Mutations in a minibinder against Abi-like protein

The target is Abi-like protein.

Target sequence: MDACHNDTVKALELYRWNLQLASAFQEVLSITEIVMRNAIDGALRTWNAHPDQQRRVIPHASQPPRANVLPPGPADWILGAASPLNSLMRSPRDTALRQAREARSRRPASHPRKAAPITHDDLLAQFTFGVFTKLLPTTDTTHRNYANRKLLWEQAVHHAFPHYTDDLDGEILADRVGRLHSLRNRVSHMEPLLSVNAVARHTDALKDVHPELTR

Starting binder: KKKEEEEDEIEELLERFDKLIKKAHRKIKRTFRRIIREFLDGDDDDDDDDDDDDDDDDDKEEFKEYLEEKMKKFLDALKELKDFIKAVKAR

Backbone model:
């Protein structure tokens, strides 16, 4: 009884330490995501609205309007993207539409936009780090989107990072964002930041840690 | 006007970011100091003469090195976040 109780108390203490470390990052990472989203959105809005890009948006005149979705203006790149952005947005666009429709259906009666259609900002709010990391350059020259992500950086996305003058290809920035994305995923999914097995190897107190703490 | 409200919200978030980075830095250091104290500092009063093998001291030193390396990685991650935000901010 006492040995099982002591091991359980020590397992809960390790779990608590991991939560404390994760909480140190949570709000800082959330602000980072918001700032990055707004900066990239601004650059893409300006780029997509330019007449050169608008000539390359091929209208599908026979397609019906989307129910409860505001038709995109020139700057509304999620639904009205020019190439190469349009090809990069196919899967994220569909996911954001589904999520925005669900969020709209759950608006409370007091919501100031209860009946309002889904806008570009509603779709943008559904995007996370992962969407934006896939818009940045990649060093893998065999990646099917290598050329499109490189072109998008050159034409648009580098404007979101005006103080990043040493990174001509955007590859250093993209690597940094990838590492930040990994950290955010670990924090958001409650993955341990401090290895349970490494702690257990150096302390007998953690030999009987609950399996859910090691998953 | 809407643009001005969005710019004011971003500026408020950036001011909050600076405060939160400092708070996170202190919280990480305090948490690791607490872990080190709970697992490593209980032997300062030990003066028994038994011929203990050196493995116990090596295990404690290995764990301390693990914790210090991990703390450094977390503090470096905060520095990366700060540097990333500087890359985005307009001046």
């Amino acid at each position: 009884m006492d040995a099982c109780h002591n091991d359980t108390v020590k397992a809960l203490e390790l779990y608590r330490w991991n939560l404390q470390l994760a909480s140190a990052f949570q709000e800082v990472l959330s602000i980072t995501e918001i700032v990055m989203r707004n900066a990239i959105d601004g650059a893409l809005r300006t780029w997509n609205a330019h007449p050169d890009q608008q000539r390359r948006v091929i209208p599908h005149a026979s397609q019906p309007p989307r129910a409860n979705v505001l038709p995109p203006g020139p700057a509304d790149w999620i639904l009205g993207a020019a190439s190469p952005l349009n090809s990069l947005m196919r899967s994220p666009r569909d996911t954001a539409l589904r999520q925005a429709r669900e969020a709209r259906s759950r608006r409370p009666a007091s919501h100031p936009r209860k009946a309002a259609p889904i806008t570009h900002d509603d779709l943008l709010a559904q995007f996370t780090f992962g969407v934006f990391t896939k818009l940045l350059p990649t060093t893998d020259t065999t990646h099917r989107n290598y050329a499109n992500r490189k072109l998008l950086w050159e034409q648009a996305v580098h404007h979101a990072f005006p103080h990043y003058t040493d990174d001509l290809d955007g590859e250093i920035l993209a690597d940094r964002v990838g590492r930040l994305h990994s950290l955010r995923n670990r924090v958001s999914h409650m993955e341990p930041l401090l290895s349970v097995n490494a702690v257990a190897r150096h302390t007998d107190a953690l030999k009987d840690v609950h399996p859910e703490l090691t998953r | 006007k809407k643009k001005e409200e969005e710019e004011d919200e971003i500026e408020e978030l950036l001011e909050r970011f600076d405060k939160l980075i400092k708070k996170a830095h202190r919280k990480i250091k305090r948490t690791f100091r607490r872990i080190i104290r709970e697992f490593l500092d209980g032997d300062d009063d030990d003066d028994d003469d038994d011929d203990d093998d050196d493995d116990d001291d090596d295990d404690k030193e290995e764990f301390k090195e693990y914790l210090e390396e991990k703390m450094k990685k977390f503090l470096d991650a905060l520095k990366e976040l700060k540097d990333f935000i500087k890359a985005v901010k307009a001046r």

All structures and changes in binding described here are computed predictions, not experimental observations.

Design 1. Lys27Ile + Ala77Leu + Ile85Val leaves the score essentially unchanged. In the binder's first helix, Ile27 keeps contact with target Ala24 but loses Gln20 and the lysine's hydrogen bond to Ser23. In the second helix, Leu77 meets target Phe25 as alanine did, while the shorter Val85 keeps Thr32 and gives up Val35. The starting binder is retained.

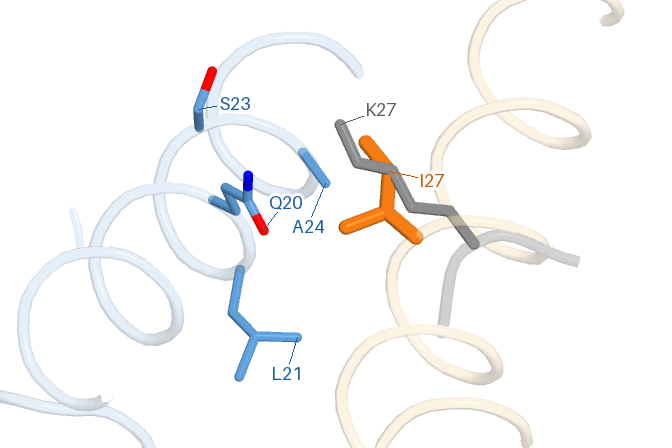
Lys27Ile near target Gln20, Ser23 and Ala24, with the old side chain gray, the new one orange and target residues blue. These views use one predicted model apiece and draw its polar contacts as dashes; the text goes by what most predictions agree on, which may be fewer bonds.

Design 2. Arg34Glu + Phe84Val is predicted to bind more tightly. Arg34 lay near the like charge of target Arg16; glutamate removes that pairing and hydrogen-bonds to target Trp17. Val84 gives up most of the phenylalanine's hydrophobic contacts, keeping target Thr32 and adding Arg176. That arginine now also meets binder Asp83 and forms a salt bridge with binder Glu80. Better charge pairing at either site may explain the gain. This becomes the best design so far.

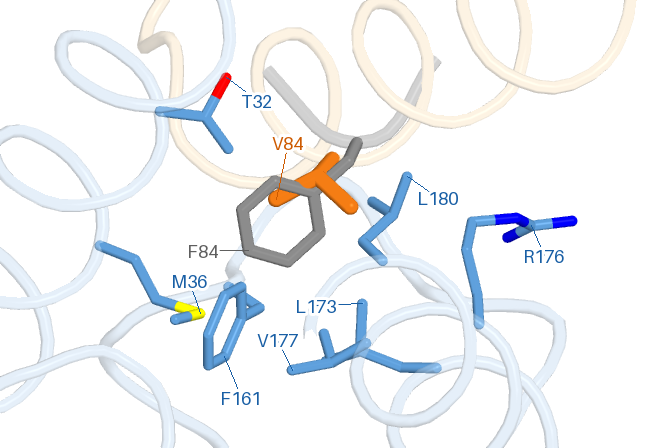
Phe84Val among target Thr32, Met36, Phe161, Arg176 and Leu180.

Design 3. Lys27Glu + Glu38Gln + Ala87Leu is far inferior by the score and has no reliable binding geometry. Lys27 had hydrogen-bonded to target Ser23, and Glu38 had rested on target Trp17. Ala87 lay against target Phe161 and Tyr164, with a backbone hydrogen bond to His163. Leucine may crowd that close approach, although the three effects cannot be separated. Design 2 stays.

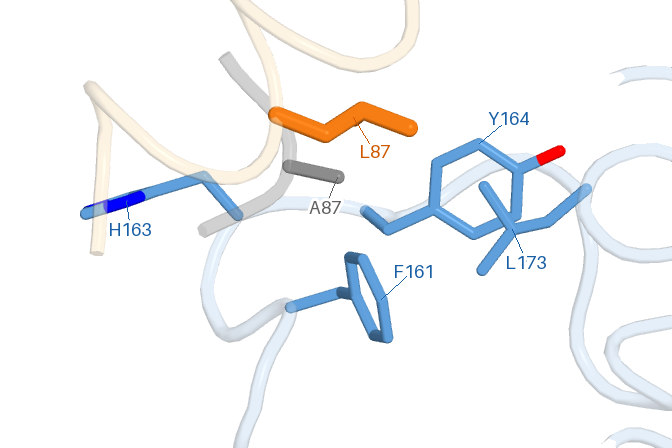
Ala87Leu beside target Phe161, His163 and Tyr164.

Design 4. Leu20His + Phe39Val + Val88Gln is predicted to bind much more weakly than design 2, with no dependable placement on the target. Leu20 had touched target Glu27, and Phe39 target Trp17 and Thr203. Val88 occupied a nonpolar patch of target Val35, Ala39 and Phe161, where a glutamine amide would plausibly lack hydrogen-bond partners. The mutations are dropped.

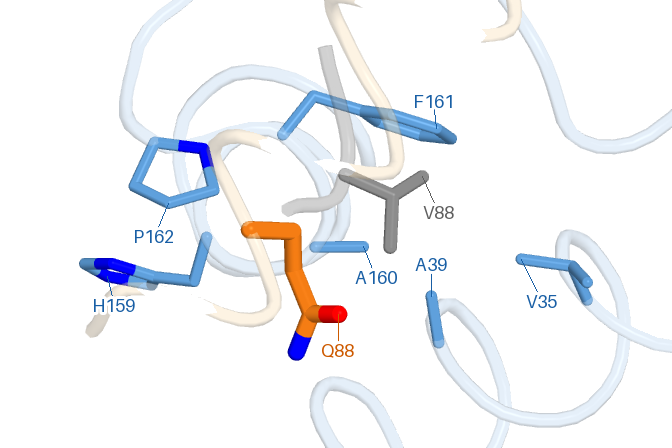
Val88Gln near target Val35, Ala39 and Phe161.

Design 5. Phe39Val + Ala87Gly scores on a par with design 2, which is kept. Val39 holds target Trp17 but loses Thr203. Gly87 gives up contact with target Phe161 and Tyr164 yet preserves the hydrogen bond to His163, which needs only the backbone. Phe39Val alone therefore seems unlikely to explain design 4.

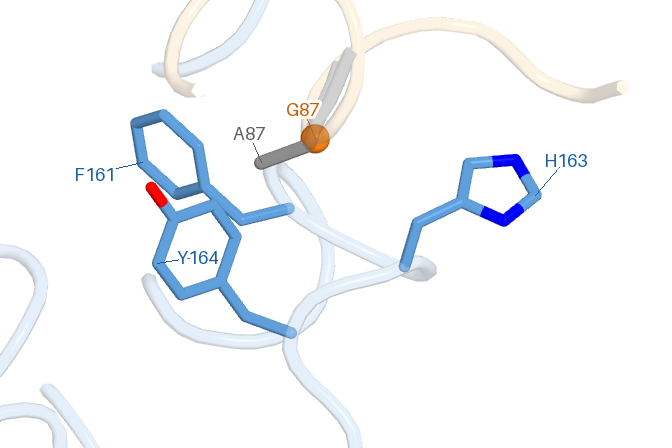
Ala87Gly beside target Phe161, His163 and Tyr164.

Design 6. Phe17Ile + Ile35Leu + Glu62Arg is greatly inferior to design 2 by the score and is discarded. Phe17 spanned target Val28 and Ile31, whereas isoleucine reaches only Ile31, and binder Ile21 also loses Val28. Leu35 still meets target Trp17, and Arg62 makes no lasting contact where glutamate merely grazed target His202. Thinner hydrophobic packing around position 17 is the likeliest cause, though it is not isolated.

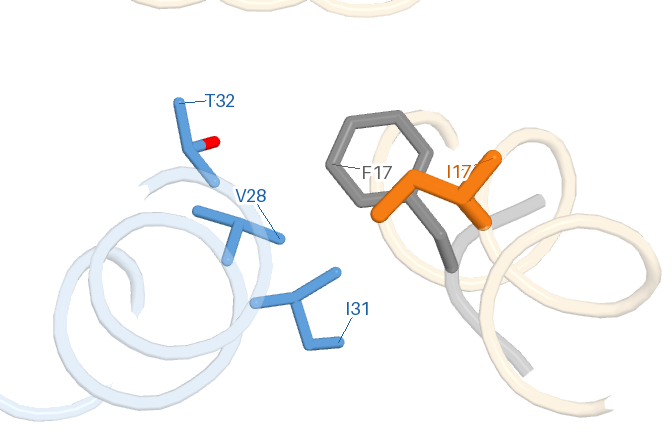
Phe17Ile opposite target Val28, Ile31 and Thr32.

Design 7. Tighter binding than design 2 is predicted for Glu38Arg + Val88Ile + Ala90Asn. Arg38 turns a like-charge pairing with target Glu13 into a salt bridge and still lies on Trp17. Ile88, one carbon larger than valine, adds target Met36 to the patch it already covered. In the terminal loop, Asn90 rests against target His163 in place of a backbone hydrogen bond. Charge complementarity and fuller packing may both contribute. This is now the best design so far.

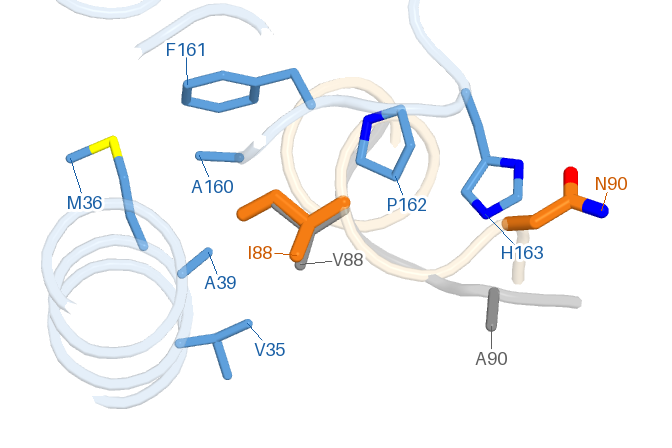
Val88Ile + Ala90Asn near target Val35, Met36, Ala39, Phe161 and His163.

Design 8. Ile28Val + Phe39Leu + Ile88Tyr is predicted to bind far more weakly, and its position on the target is uncertain. The first two mutations shrink side chains that met target Leu21 and Phe25, and target Lys10, Trp17 and Thr203, respectively. Tyr88 brings a large ring with a polar tip to a patch that accommodated valine and isoleucine, and it may not fit. Design 7 stays.

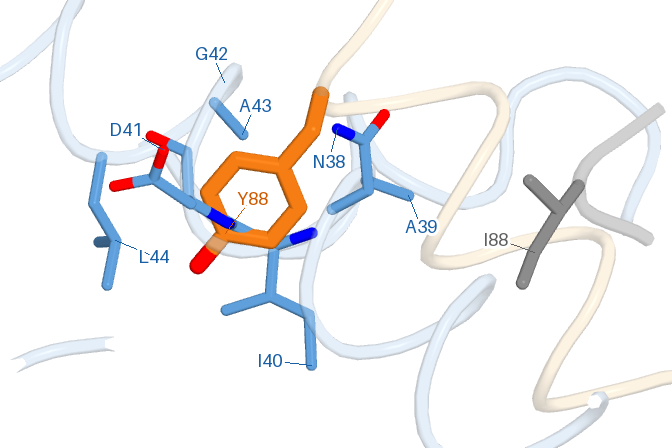
Ile88Tyr laid onto the earlier design's pose, near target Asn38, Ala39, Ile40 and Ala43.

Design 9. Leu13Thr + Leu81Tyr is inferior to design 7 by the score and is set aside. The smaller, more polar Thr13 keeps target Ile31 but loses Ile34, and binder Lys2 and Ile10 lose target contacts as well. Tyr81 retains the leucine's partners, target Val28, Leu29, Thr32 and Leu180, and adds Phe25. A loosened start to the first helix or crowding by the ring could account for the decline.

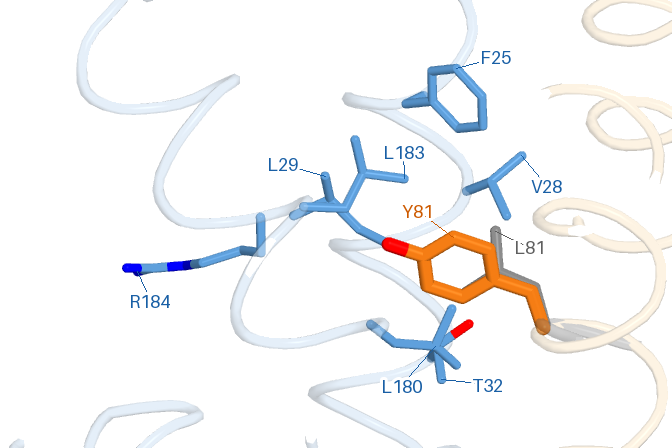
Leu81Tyr among target Phe25, Val28, Leu29, Thr32 and Leu180.

Design 10. Phe39Val + Ala77Leu + Glu80Asp makes little difference to predicted binding. Val39 keeps only target Trp17, while Leu77 extends from target Phe25 to Arg179 and Leu183. Asp80, though shorter than glutamate, preserves the salt bridges to target Arg176 and Arg179, so either acid appears to serve. Design 7 is retained.

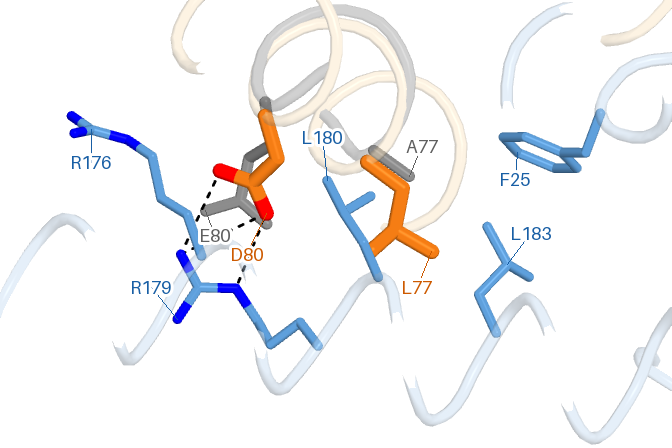
Glu80Asp + Ala77Leu near target Phe25, Arg176, Arg179 and Leu183.

Design 11. Lys27Ile + Leu81Ala is level with design 7 by the score and does not replace it. Ile27 trades the hydrogen bond to target Ser23 for contact with Gln20. Ala81 loses target Val28, Leu29 and Thr32, keeping only Leu180. Binder Glu34 gains a salt bridge to target Arg16, but the contacts do not clearly explain why so much packing can be spared.

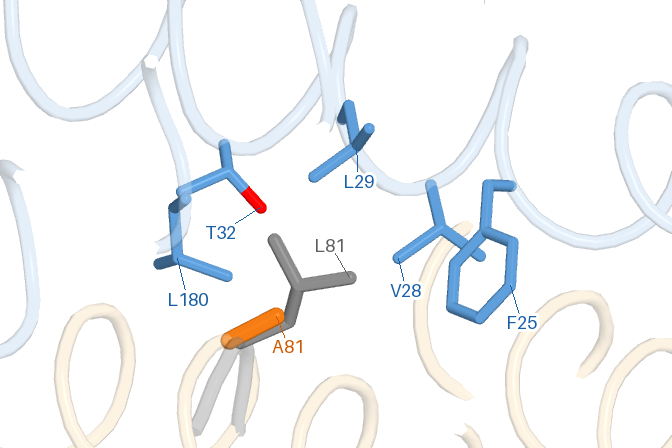
Leu81Ala facing target Val28, Leu29, Thr32 and Leu180.

Design 12. With Ile28Val + Phe63Thr + Glu80Asp, predicted binding hardly moves, and design 7 remains the best design so far. Val28 keeps target Phe25 but loses Leu21. Thr63 gives up target His202 and Thr203, keeps Val199 and hydrogen-bonds to the backbone of Ala198, perhaps in compensation. Asp80 again holds both arginines. The tolerance of Ile28Val here shifts suspicion in design 8 toward its other mutations.

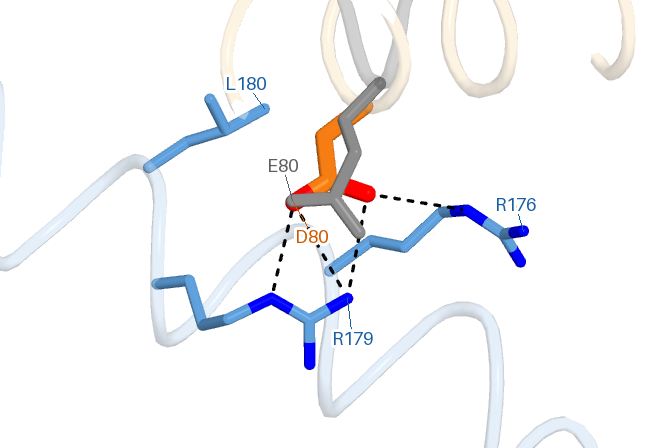
Glu80Asp beside target Arg176, Arg179 and Leu180.

Design 13. Arg38Tyr + Leu78Tyr + Ile88Phe is far inferior to design 7 by the score, yields no trustworthy complex and is dropped. Tyr38 cannot form the salt bridge to target Glu13, and Tyr78 puts a bulkier, more polar group where leucine met target Phe25. Phe88 is nonpolar, so if position 88 is responsible both here and in design 8, ring size is the probable difficulty.

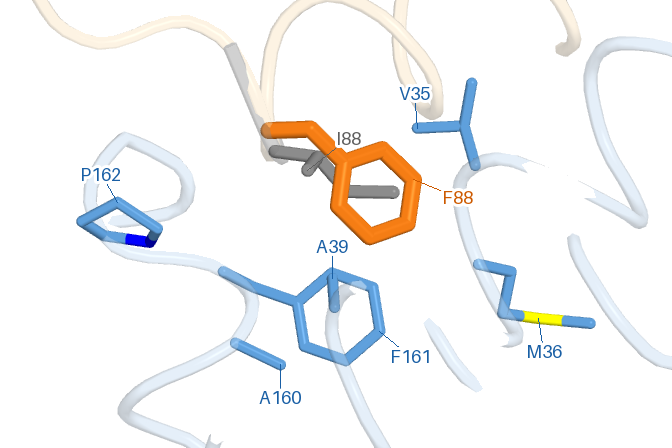
Ile88Phe near target Val35, Met36, Ala39 and Phe161.

Design 14. Ala24Lys + Phe63Thr + Asn90Ser is predicted to bind more weakly than design 7, which stays. Thr63 behaves as in design 12, and Ser90 still touches target His163. Lys24 places a long, charged chain where two alanines, one from each protein, faced each other. Binder Thr31 and Glu34 lose hydrogen bonds to target Gln20 and Trp17, respectively. Crowding at position 24 is a plausible but unproven cause.

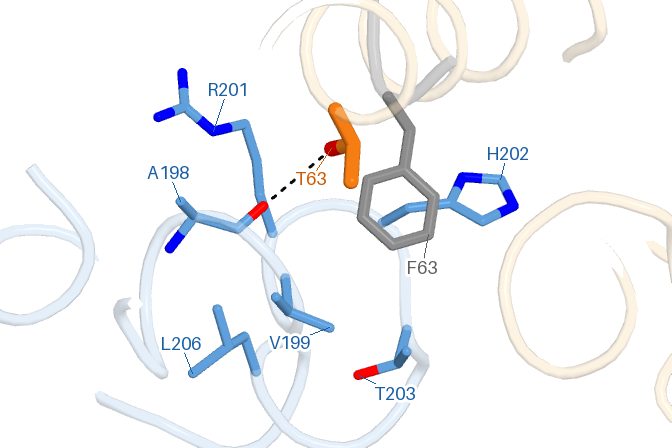
Phe63Thr beside target Ala198, Val199, His202 and Thr203.

Design 15. Ile21Phe + Glu34Leu + Leu81Phe is inferior to design 7 by the score and is not kept. Phe21 only brushes target Val28, against which isoleucine sat firmly. Leu34 lies on target Trp17 but cannot make the glutamate's hydrogen bonds to Trp17 and Gln20. Phe81 adds target Phe25 and Leu183, yet, as in design 9, binder Lys2 and Ile10 lose contacts, suggesting that a ring here may displace the binder.

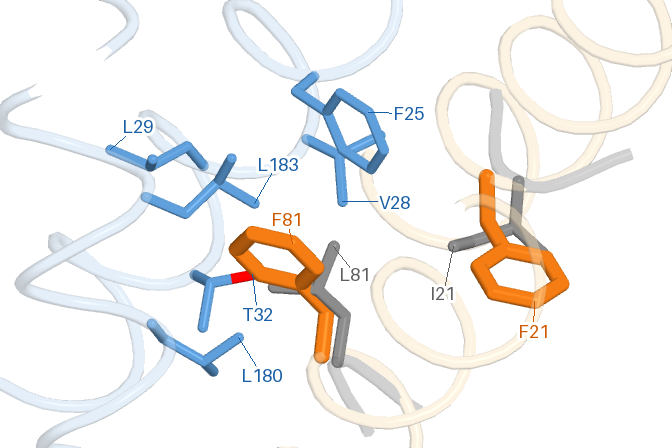
Leu81Phe + Ile21Phe near target Phe25, Val28, Leu29, Thr32 and Leu180.

Design 7 is the best overall, carrying Arg34Glu + Glu38Arg + Phe84Val + Val88Ile + Ala90Asn. It is far superior to the starting binder by the score, and its interface is predicted with confidence.

Final binder: KKKEEEEDEIEELLERFDKLIKKAHRKIKRTFREIIRRFLDGDDDDDDDDDDDDDDDDDKEEFKEYLEEKMKKFLDALKELKDVIKAIKNR

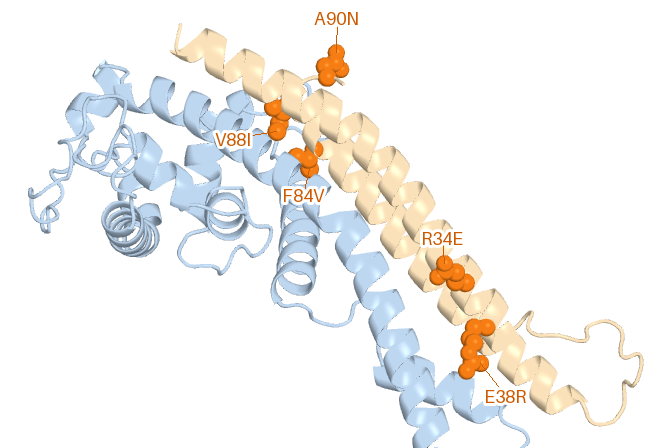
The final complex, with the target pale blue, the binder pale orange and side chains that differ from the start as orange spheres.

The predictions favor two helices laying nonpolar side chains along the target. Binder Leu13, Phe17 and Ile21 cover target Val28, Ile31 and Ile34, while binder Ile28, Phe32, Phe74 and Leu78 meet the patch around target Leu21 and Phe25. Around this core they favor complementary polar groups: glutamate at binder position 34 by target Trp17 and Gln20, arginine at 38 opposite Glu13, and either acid at 80 between Arg176 and Arg179. Near the binder's end, they favor valine at 84, a small residue at 87 and a branched aliphatic residue, preferably isoleucine, at 88.

Positions 39, 63, 77 and 85 tolerate some change in size, as does 81 toward smaller residues. The predictions disfavor rings at 21, 81 and 88, glutamine at 88, longer side chains at 24 and 87, smaller ones at 13 and 17, and like charges facing each other. Because every design combines mutations, these preferences are inferences, best supported where several designs agree.